User: The target is an HTH arsR-type domain-containing protein from Chloroflexota.

Target sequence: MSSPIIKLSELLTCMSQPARIQILLGIGTQEACVCHLEAALGMSQASISQHLMILRKSNLVVTRRDGRHIFYSLGKPALLDVYKLVAITYGIDLNGLENLTFTPIPDCPCPQCNIEADQK

Starting nanobody, numbered sequentially along the chain: QVQLVQSGGGLVQAGGSLRLSCAASVRNIRYFSMGWYRQAPGKQRELVADIFISGITVYADSGKGRFTISRDNAKNTVYLQMNRLKPEDTAVYYCHALGFSGNFPSAWGQGTQVTVSS

In silico complex, binder last:
Amino acid sequence: MSSPIIKLSELLTCMSQPARIQILLGIGTQEACVCHLEAALGMSQASISQHLMILRKSNLVVTRRDGRHIFYSLGKPALLDVYKLVAITYGIDLNGLENLTFTPIPDCPCPQCNIEADQK
Amino acid sequence: QVQLVQSGGGLVQAGGSLRLSCAASVRNIRYFSMGWYRQAPGKQRELVADIFISGITVYADSGKGRFTISRDNAKNTVYLQMNRLKPEDTAVYYCHALGFSGNFPSAWGQGTQVTVSS
């Protein structure tokens, strides 16, 4: 049988890298495209795409295609609770987790840029 | 962004109960980790209770066993049931919504006073 410890270690290792933490938090509980994450996080599109490929291979993110846009979402949004629980337990300031700058991108179809769109 | 409106505070004698409510008016709270914090005069704001996206709850030691956080996603509301209140529970209580990122920035409710007389 597969080792539960190895499986847990692989998931925790994948989600612990600082850029991947930023990407997972940037996706949040809805969807994001690469252009949104680039604008929100200040990371290059190439870097974001590389990390998203790793996250997708580990089943931490999933994709939805809509025309020429690919939207990423968390496979299990409860994953974010892990970051909050660690922060609360070890006294890490939650403001560092919650204060990423949000700037809507013109003509971006992401739910994060279109509040009404997340109602459909 | 989410807007939070609190209700349910007031004056109560020691041993009594209060139920605080926090209604979101703009965004569905299912996207947020919700919590209650409190701040007594001259003290720092401190966690009272959290209810996570998954539904897991976490309580500060000061209210453990006496306080219960719950959420009703259909009513878009989070509650704090406070039983066996003590004078040291006197504080302004704040509802908090944590969205983790810029897609759902965090928000605080306006605060509600809870006063427990001995």

All structures and outcomes here come from comparing computed predictions, not from measurements.

What does Ser33Thr/Leu98Met do to the binder?

Reply: Predicted binding is weaker. In the starting design, binder Ser33 in CDR1 hydrogen-bonds to target Lys84, and binder Leu98 in CDR3 rests against the same lysine. The candidate cannot be placed reliably, so its contacts are unknown. Even mild changes may disturb the fit around Lys84, though neither edit can be blamed alone. The start remains the working design.

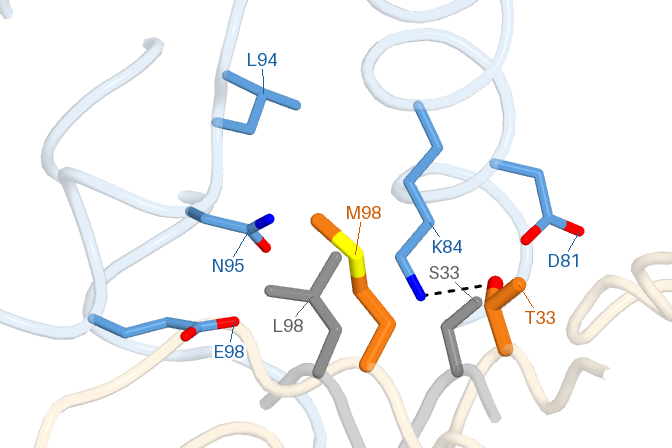
Ser33Thr/Leu98Met near target Asp81, Lys84 and Glu98, with old side chains in gray, new ones in orange and target residues in blue. These views use one predicted model apiece and draw its polar contacts as dashes; the text counts only contacts that most of the models share.

User: What about Ser33Asp/Ser54Ile?

Reply: This is a large predicted loss, and the pair is dropped. Binder Ser54 in CDR2 hydrogen-bonds to target Asp81 through both backbone and side chain, and isoleucine lacks the hydroxyl for the latter bond. Aspartate at 33 might suit target Lys84, but could also be repelled by Asp81. With no dependable pose, these are only inferences.

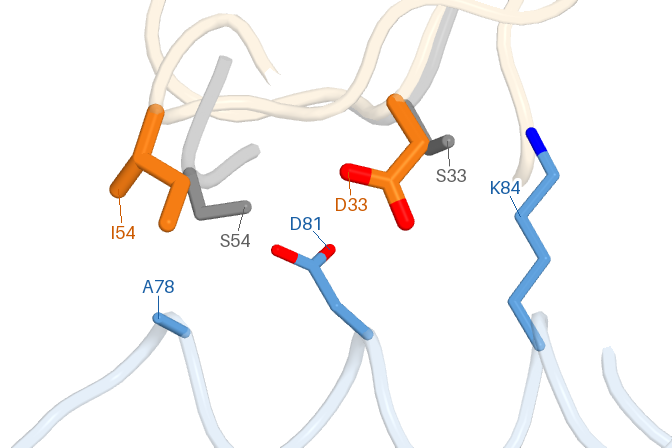
Ser33Asp/Ser54Ile laid onto the earlier pose, beside target Ala78, Asp81 and Lys84.

User: And Ser33Glu/Leu98Lys?

Reply: Predicted affinity falls sharply, so the working design stands. Both original residues touch target Lys84, and the candidate has no trustworthy placement. Two long, charged side chains may crowd this spot, with the new lysine also bringing like charges together.

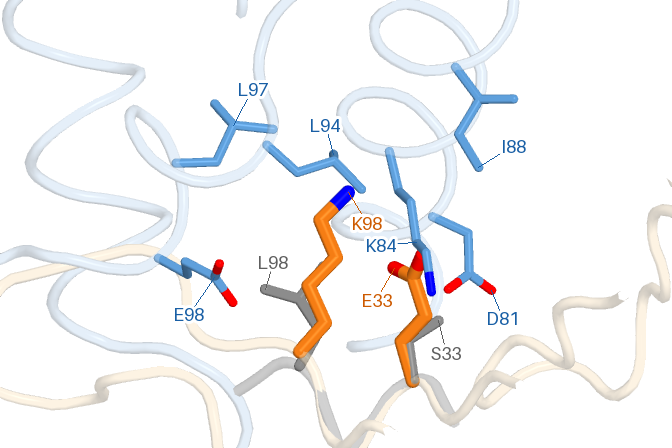
Ser33Glu/Leu98Lys laid onto the earlier pose, with target Asp81, Lys84 and Glu98.

User: How does Asp50Pro fare?

Reply: It is expected to reduce affinity and is not kept. Binder Asp50 in CDR2 forms a salt bridge with target Lys84. Proline removes the charge and may also distort the strand. The new pose is too uncertain to tell these effects apart.

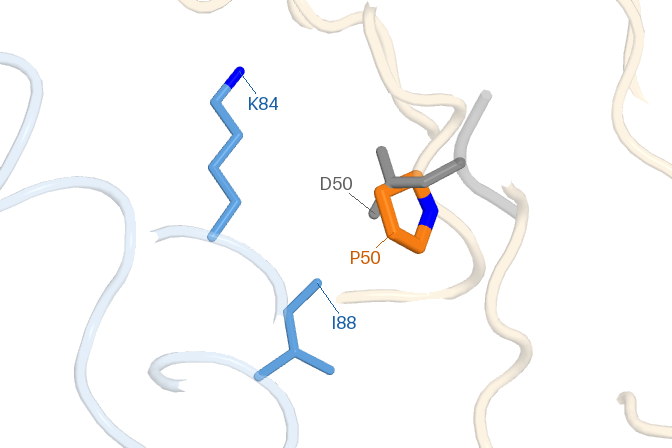
Asp50Pro beside target Lys84 and Ile88.

User: What happens with Ser54Thr/Gly102Leu?

Reply: Predicted binding is about the same. Threonine retains a hydroxyl, keeps both hydrogen bonds to target Asp81 and adds packing against it and Ala78. In CDR3, binder Gly102 only grazes the target, whereas leucine meets target His36, Phe102 and Gln112. The pose also shifts, and the added contacts bring no net benefit. Neither edit is adopted.

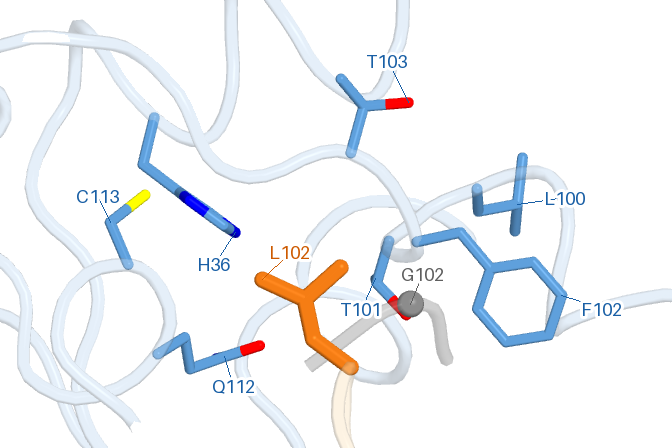
Gly102Leu among target His36, Phe102 and Gln112.

User: What about Ile53Ala/Ser54Gly?

Reply: This candidate is predicted to bind more weakly and is set aside. Binder Ile53 in CDR2 lies against target Leu80 while its backbone bonds to target Asp81. The edits remove most of that hydrophobic side chain and the neighboring hydroxyl. Either loss could matter, but no reliable pose emerges to show which.

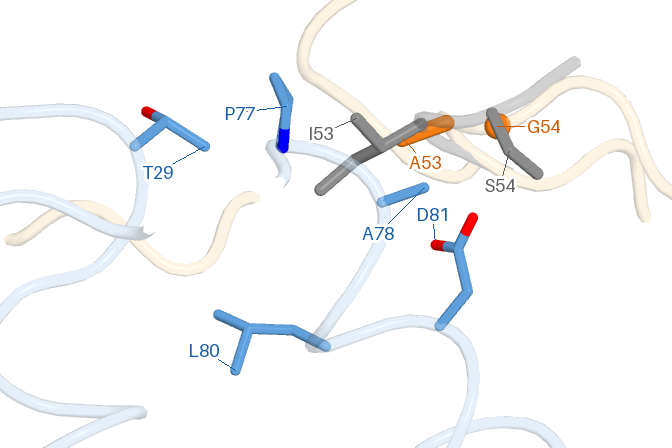
Ile53Ala/Ser54Gly near target Ala78, Leu80 and Asp81.

User: And Tyr31Gln/Ser101Gly?

Reply: Predicted affinity rises. Binder Tyr31 in CDR1 leans on target Thr29 and bonds to it through the binder backbone. Glutamine keeps the packing and hydrogen-bonds to the threonine's backbone instead. In CDR3, Ser101 only brushes the target, while glycine makes a backbone-to-backbone hydrogen bond with target Leu25. Losing the side chain may let the loop settle closer, though the two effects are not separated. Both edits enter the working design.

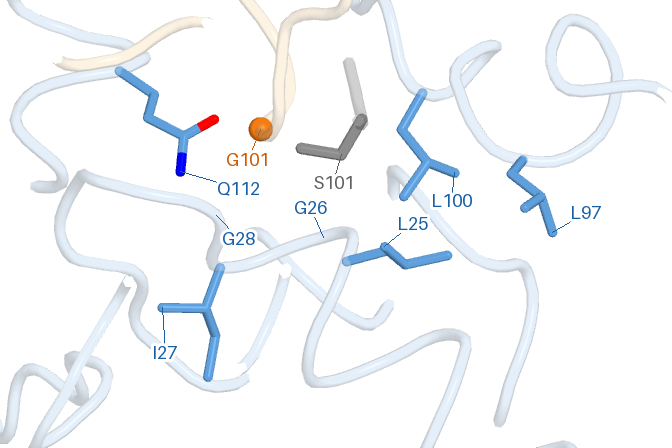
Ser101Gly beside target Leu25, Gly26 and Gly28.

User: What does Leu98Asn/Phe100Trp do?

Reply: Predicted affinity is essentially unchanged. Binder Leu98 contacts target Lys84 and Glu98, and asparagine hydrogen-bonds to both. Nearby in CDR3, Phe100 sits against target Leu25, Gly28 and Leu80. Tryptophan keeps both leucines and trades Gly28 for Lys84 and Glu98. The new polar bonds may only repay the cost of shedding water. The working design stays as it is.

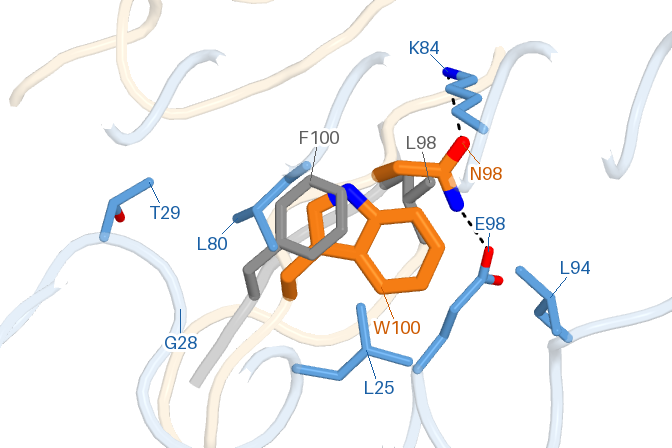
Leu98Asn/Phe100Trp with target Leu25, Leu80, Lys84 and Glu98.

User: How about Phe100His/Ser106Tyr?

Reply: There is no clear predicted change. Histidine exchanges the phenylalanine's hydrophobic contacts for packing and a hydrogen bond with target Gln30. Binder Ser106 in CDR3 bonds to target Glu98, and tyrosine bonds to that residue's backbone. As the pose shifts, binder Ile53 gains target Pro77, Ala78 and Asp81, but binder Gly101 loses its bond to target Leu25 and binder Phe104 leaves target Gln30. These changes seem to cancel, and the edits are not kept.

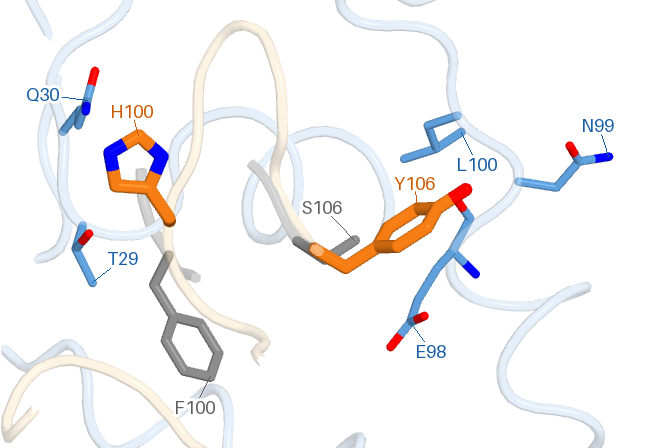
Phe100His/Ser106Tyr near target Gln30 and Glu98, with the old binder laid onto the new pose.

User: What comes of Phe52Tyr/Ser54Arg?

Reply: Predicted binding is much weaker, so the pair is discarded. Binder Phe52 in CDR2 lies along a target helix, touching Asp81, Lys84, Leu85 and Ile88. Tyrosine may push a hydroxyl against the hydrophobic part, and arginine may be too bulky to replace serine beside Asp81 despite its complementary charge. No credible pose is available to support either idea.

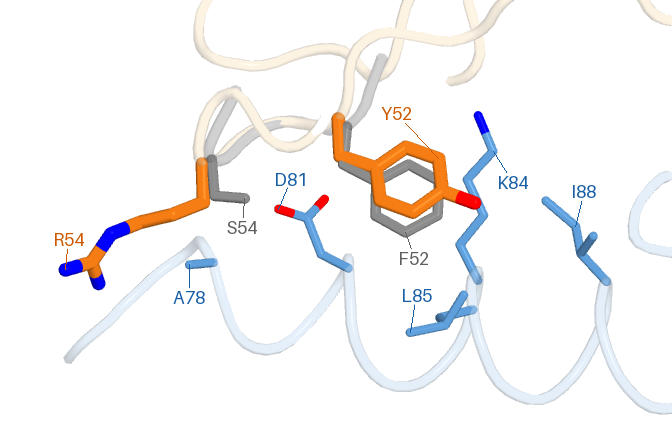
Phe52Tyr/Ser54Arg beside target Asp81, Lys84, Leu85 and Ile88.

User: And Phe52Leu/Ile53Met?

Reply: This pair is expected to enhance affinity. Leucine keeps target Asp81 and Lys84 but gives up Leu85 and Ile88, and binder Asp50 now touches Ile88. Methionine, like isoleucine, contacts target Leu80 and keeps the backbone bond to Asp81. The contacts do not clearly explain the gain, although CDR2 may fit the helix more comfortably. Both edits join the working design.

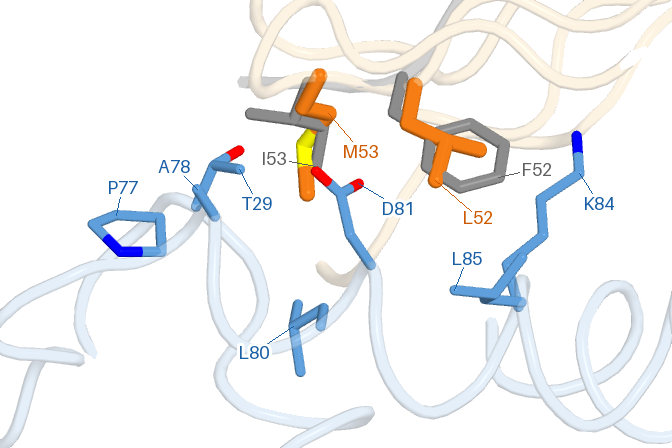
Phe52Leu/Ile53Met with target Leu80, Asp81, Lys84 and Leu85.

User: What about Met53Ala/Gly102Leu?

Reply: Predicted affinity falls steeply. Alanine keeps the backbone bond to target Asp81 but no longer reaches Leu80. Binder Leu102 touches target Gly26, Ala40, Leu100 and Phe102, without the glycine's backbone bond to target Gln112, and binder Asn103 gains target Ile115. The extra CDR3 packing apparently cannot cover what is lost, and the working design is unchanged.

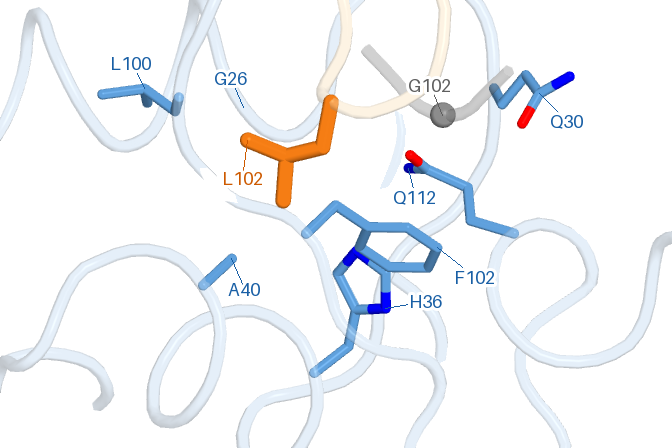
Gly102Leu near target Gly26, Ala40, Leu100 and Phe102.

User: What does Gly102Leu do alone?

Reply: The candidate is predicted to bind more tightly and becomes the working design. Leucine keeps the backbone bond to target Gln112, adds one to the backbone of Gly26, and nestles against Gly26, His36 and Ala40. Binder Phe100 and Asn103 gain backbone bonds to target Thr29 and Gln112, respectively, while binder Ser33 loses its packing against target Lys84.

This points to Met53Ala as the cause of the previous loss. The same leucine brings no gain alongside Ser54Thr in the starting design, so its value seems to depend on its surroundings.

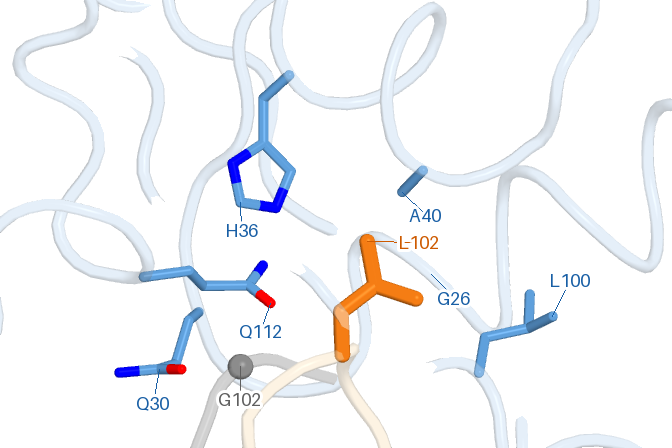
Gly102Leu with target Gly26, His36, Ala40 and Gln112.

User: How does Gln31Asp/Pro105Ile fare?

Reply: Predicted binding holds about level, and neither edit is carried forward. Binder Gln31 by now simply rests on target Thr29, as does aspartate. Neither residue at CDR3 position 105 has a lasting target contact. Binder Phe100 gains target Leu94 and binder Ser106 bonds to target Asn95. That may offset Phe100 losing target Gly28 and Thr29, and binder Asn103 losing its backbone bond to target Gln112.

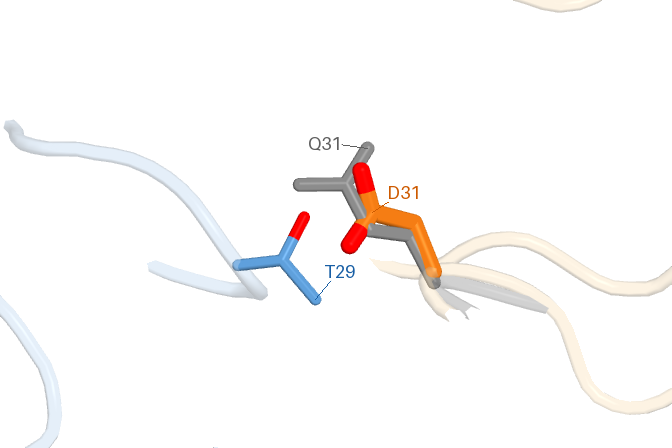
Gln31Asp beside target Thr29.

User: And Gly99Glu/Leu102Tyr?

Reply: The result is a large predicted loss. Binder Gly99 in CDR3 has no consistent target contact, while glutamate hydrogen-bonds to target Thr29. Tyrosine touches target Gly26, Ala40 and Phe102 but lacks the leucine's backbone bonds and its contact with His36. Binder Phe100 also leaves target Gly28, and binder Asn103 loses its backbone bond to target Gln112. Either larger side chain could be unseating the loop, and both are dropped.

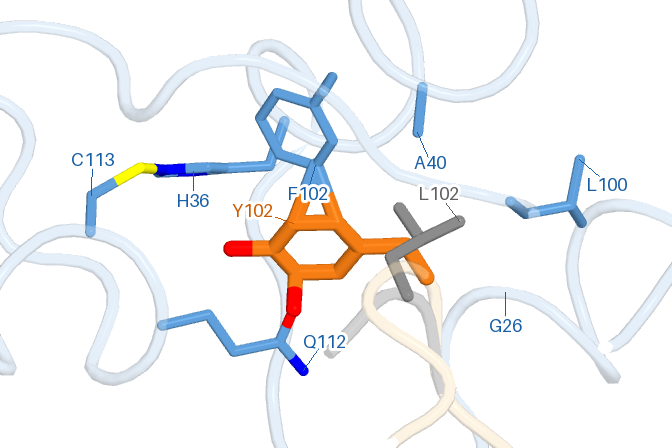
Leu102Tyr among target Gly26, His36, Ala40 and Phe102.

User: What about Gly99Asp/Ser106Phe?

Reply: Predicted binding is weaker, so the working design stands. Aspartate hardly reaches target Thr29. Binder Ser106 now only skims target Glu98, whereas phenylalanine lies against target Leu94 and Asn95. Binder Leu102 gains packing with target Gln112, but binder Gln31 loses target Thr29, and binder Phe100 loses both Gly28 and its backbone bond to Thr29. Both candidates with an acidic residue at 99 disturb Phe100, which suggests the loop prefers glycine there, though neither isolates that edit.

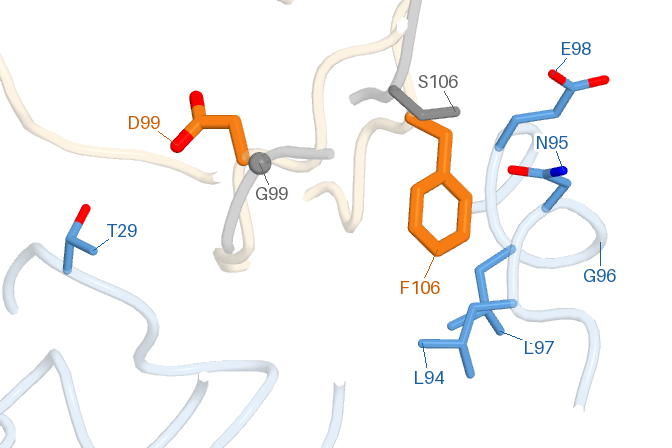
Gly99Asp/Ser106Phe near target Thr29, Leu94, Asn95 and Glu98.

User: Which design comes out best, and what does this target want from a binder?

Reply: The best carries Tyr31Gln/Phe52Leu/Ile53Met/Ser101Gly/Gly102Leu. Its predicted binding is much stronger than the start's, with moderate confidence in the modelled interface.

Final sequence: QVQLVQSGGGLVQAGGSLRLSCAASVRNIRQFSMGWYRQAPGKQRELVADILMSGITVYADSGKGRFTISRDNAKNTVYLQMNRLKPEDTAVYYCHALGFGLNFPSAWGQGTQVTVSS

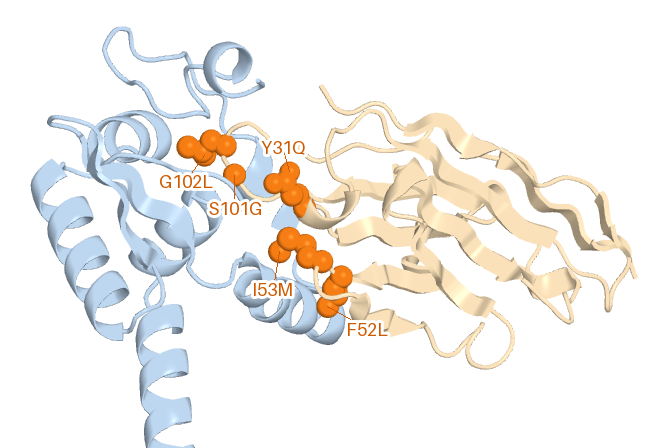
The final complex, with the target in pale blue, the binder in pale orange and side chains that differ from the start as orange spheres.

The predictions favor a binder that holds two neighboring patches. On the target helix bearing Leu80, Asp81 and Lys84, they favor binder Asp50 and a small Ser33 facing the lysine, and a small hydroxyl side chain at 54 facing the aspartate. Leucine at 52 and methionine at 53 supply the packing, with 53 needing enough hydrophobic length to reach target Leu80.

Along target Leu25 to Thr29, they favor close backbone pairing with CDR3. That goes with an aromatic residue at binder position 100, glycine at 101 and leucine at 102, which also reaches target His36 and Ala40, while binder Gln31 rests on target Thr29.

They argue against shrinking binder position 53 to alanine or replacing Asp50 with proline. Less certainly, since these edits come in pairs, they disfavor acidic residues at 33 or 99, bulky ones at 54 and tyrosine at 102. Extra side-chain contacts bring no predicted gain here when they come at the cost of CDR3's backbone hydrogen bonds.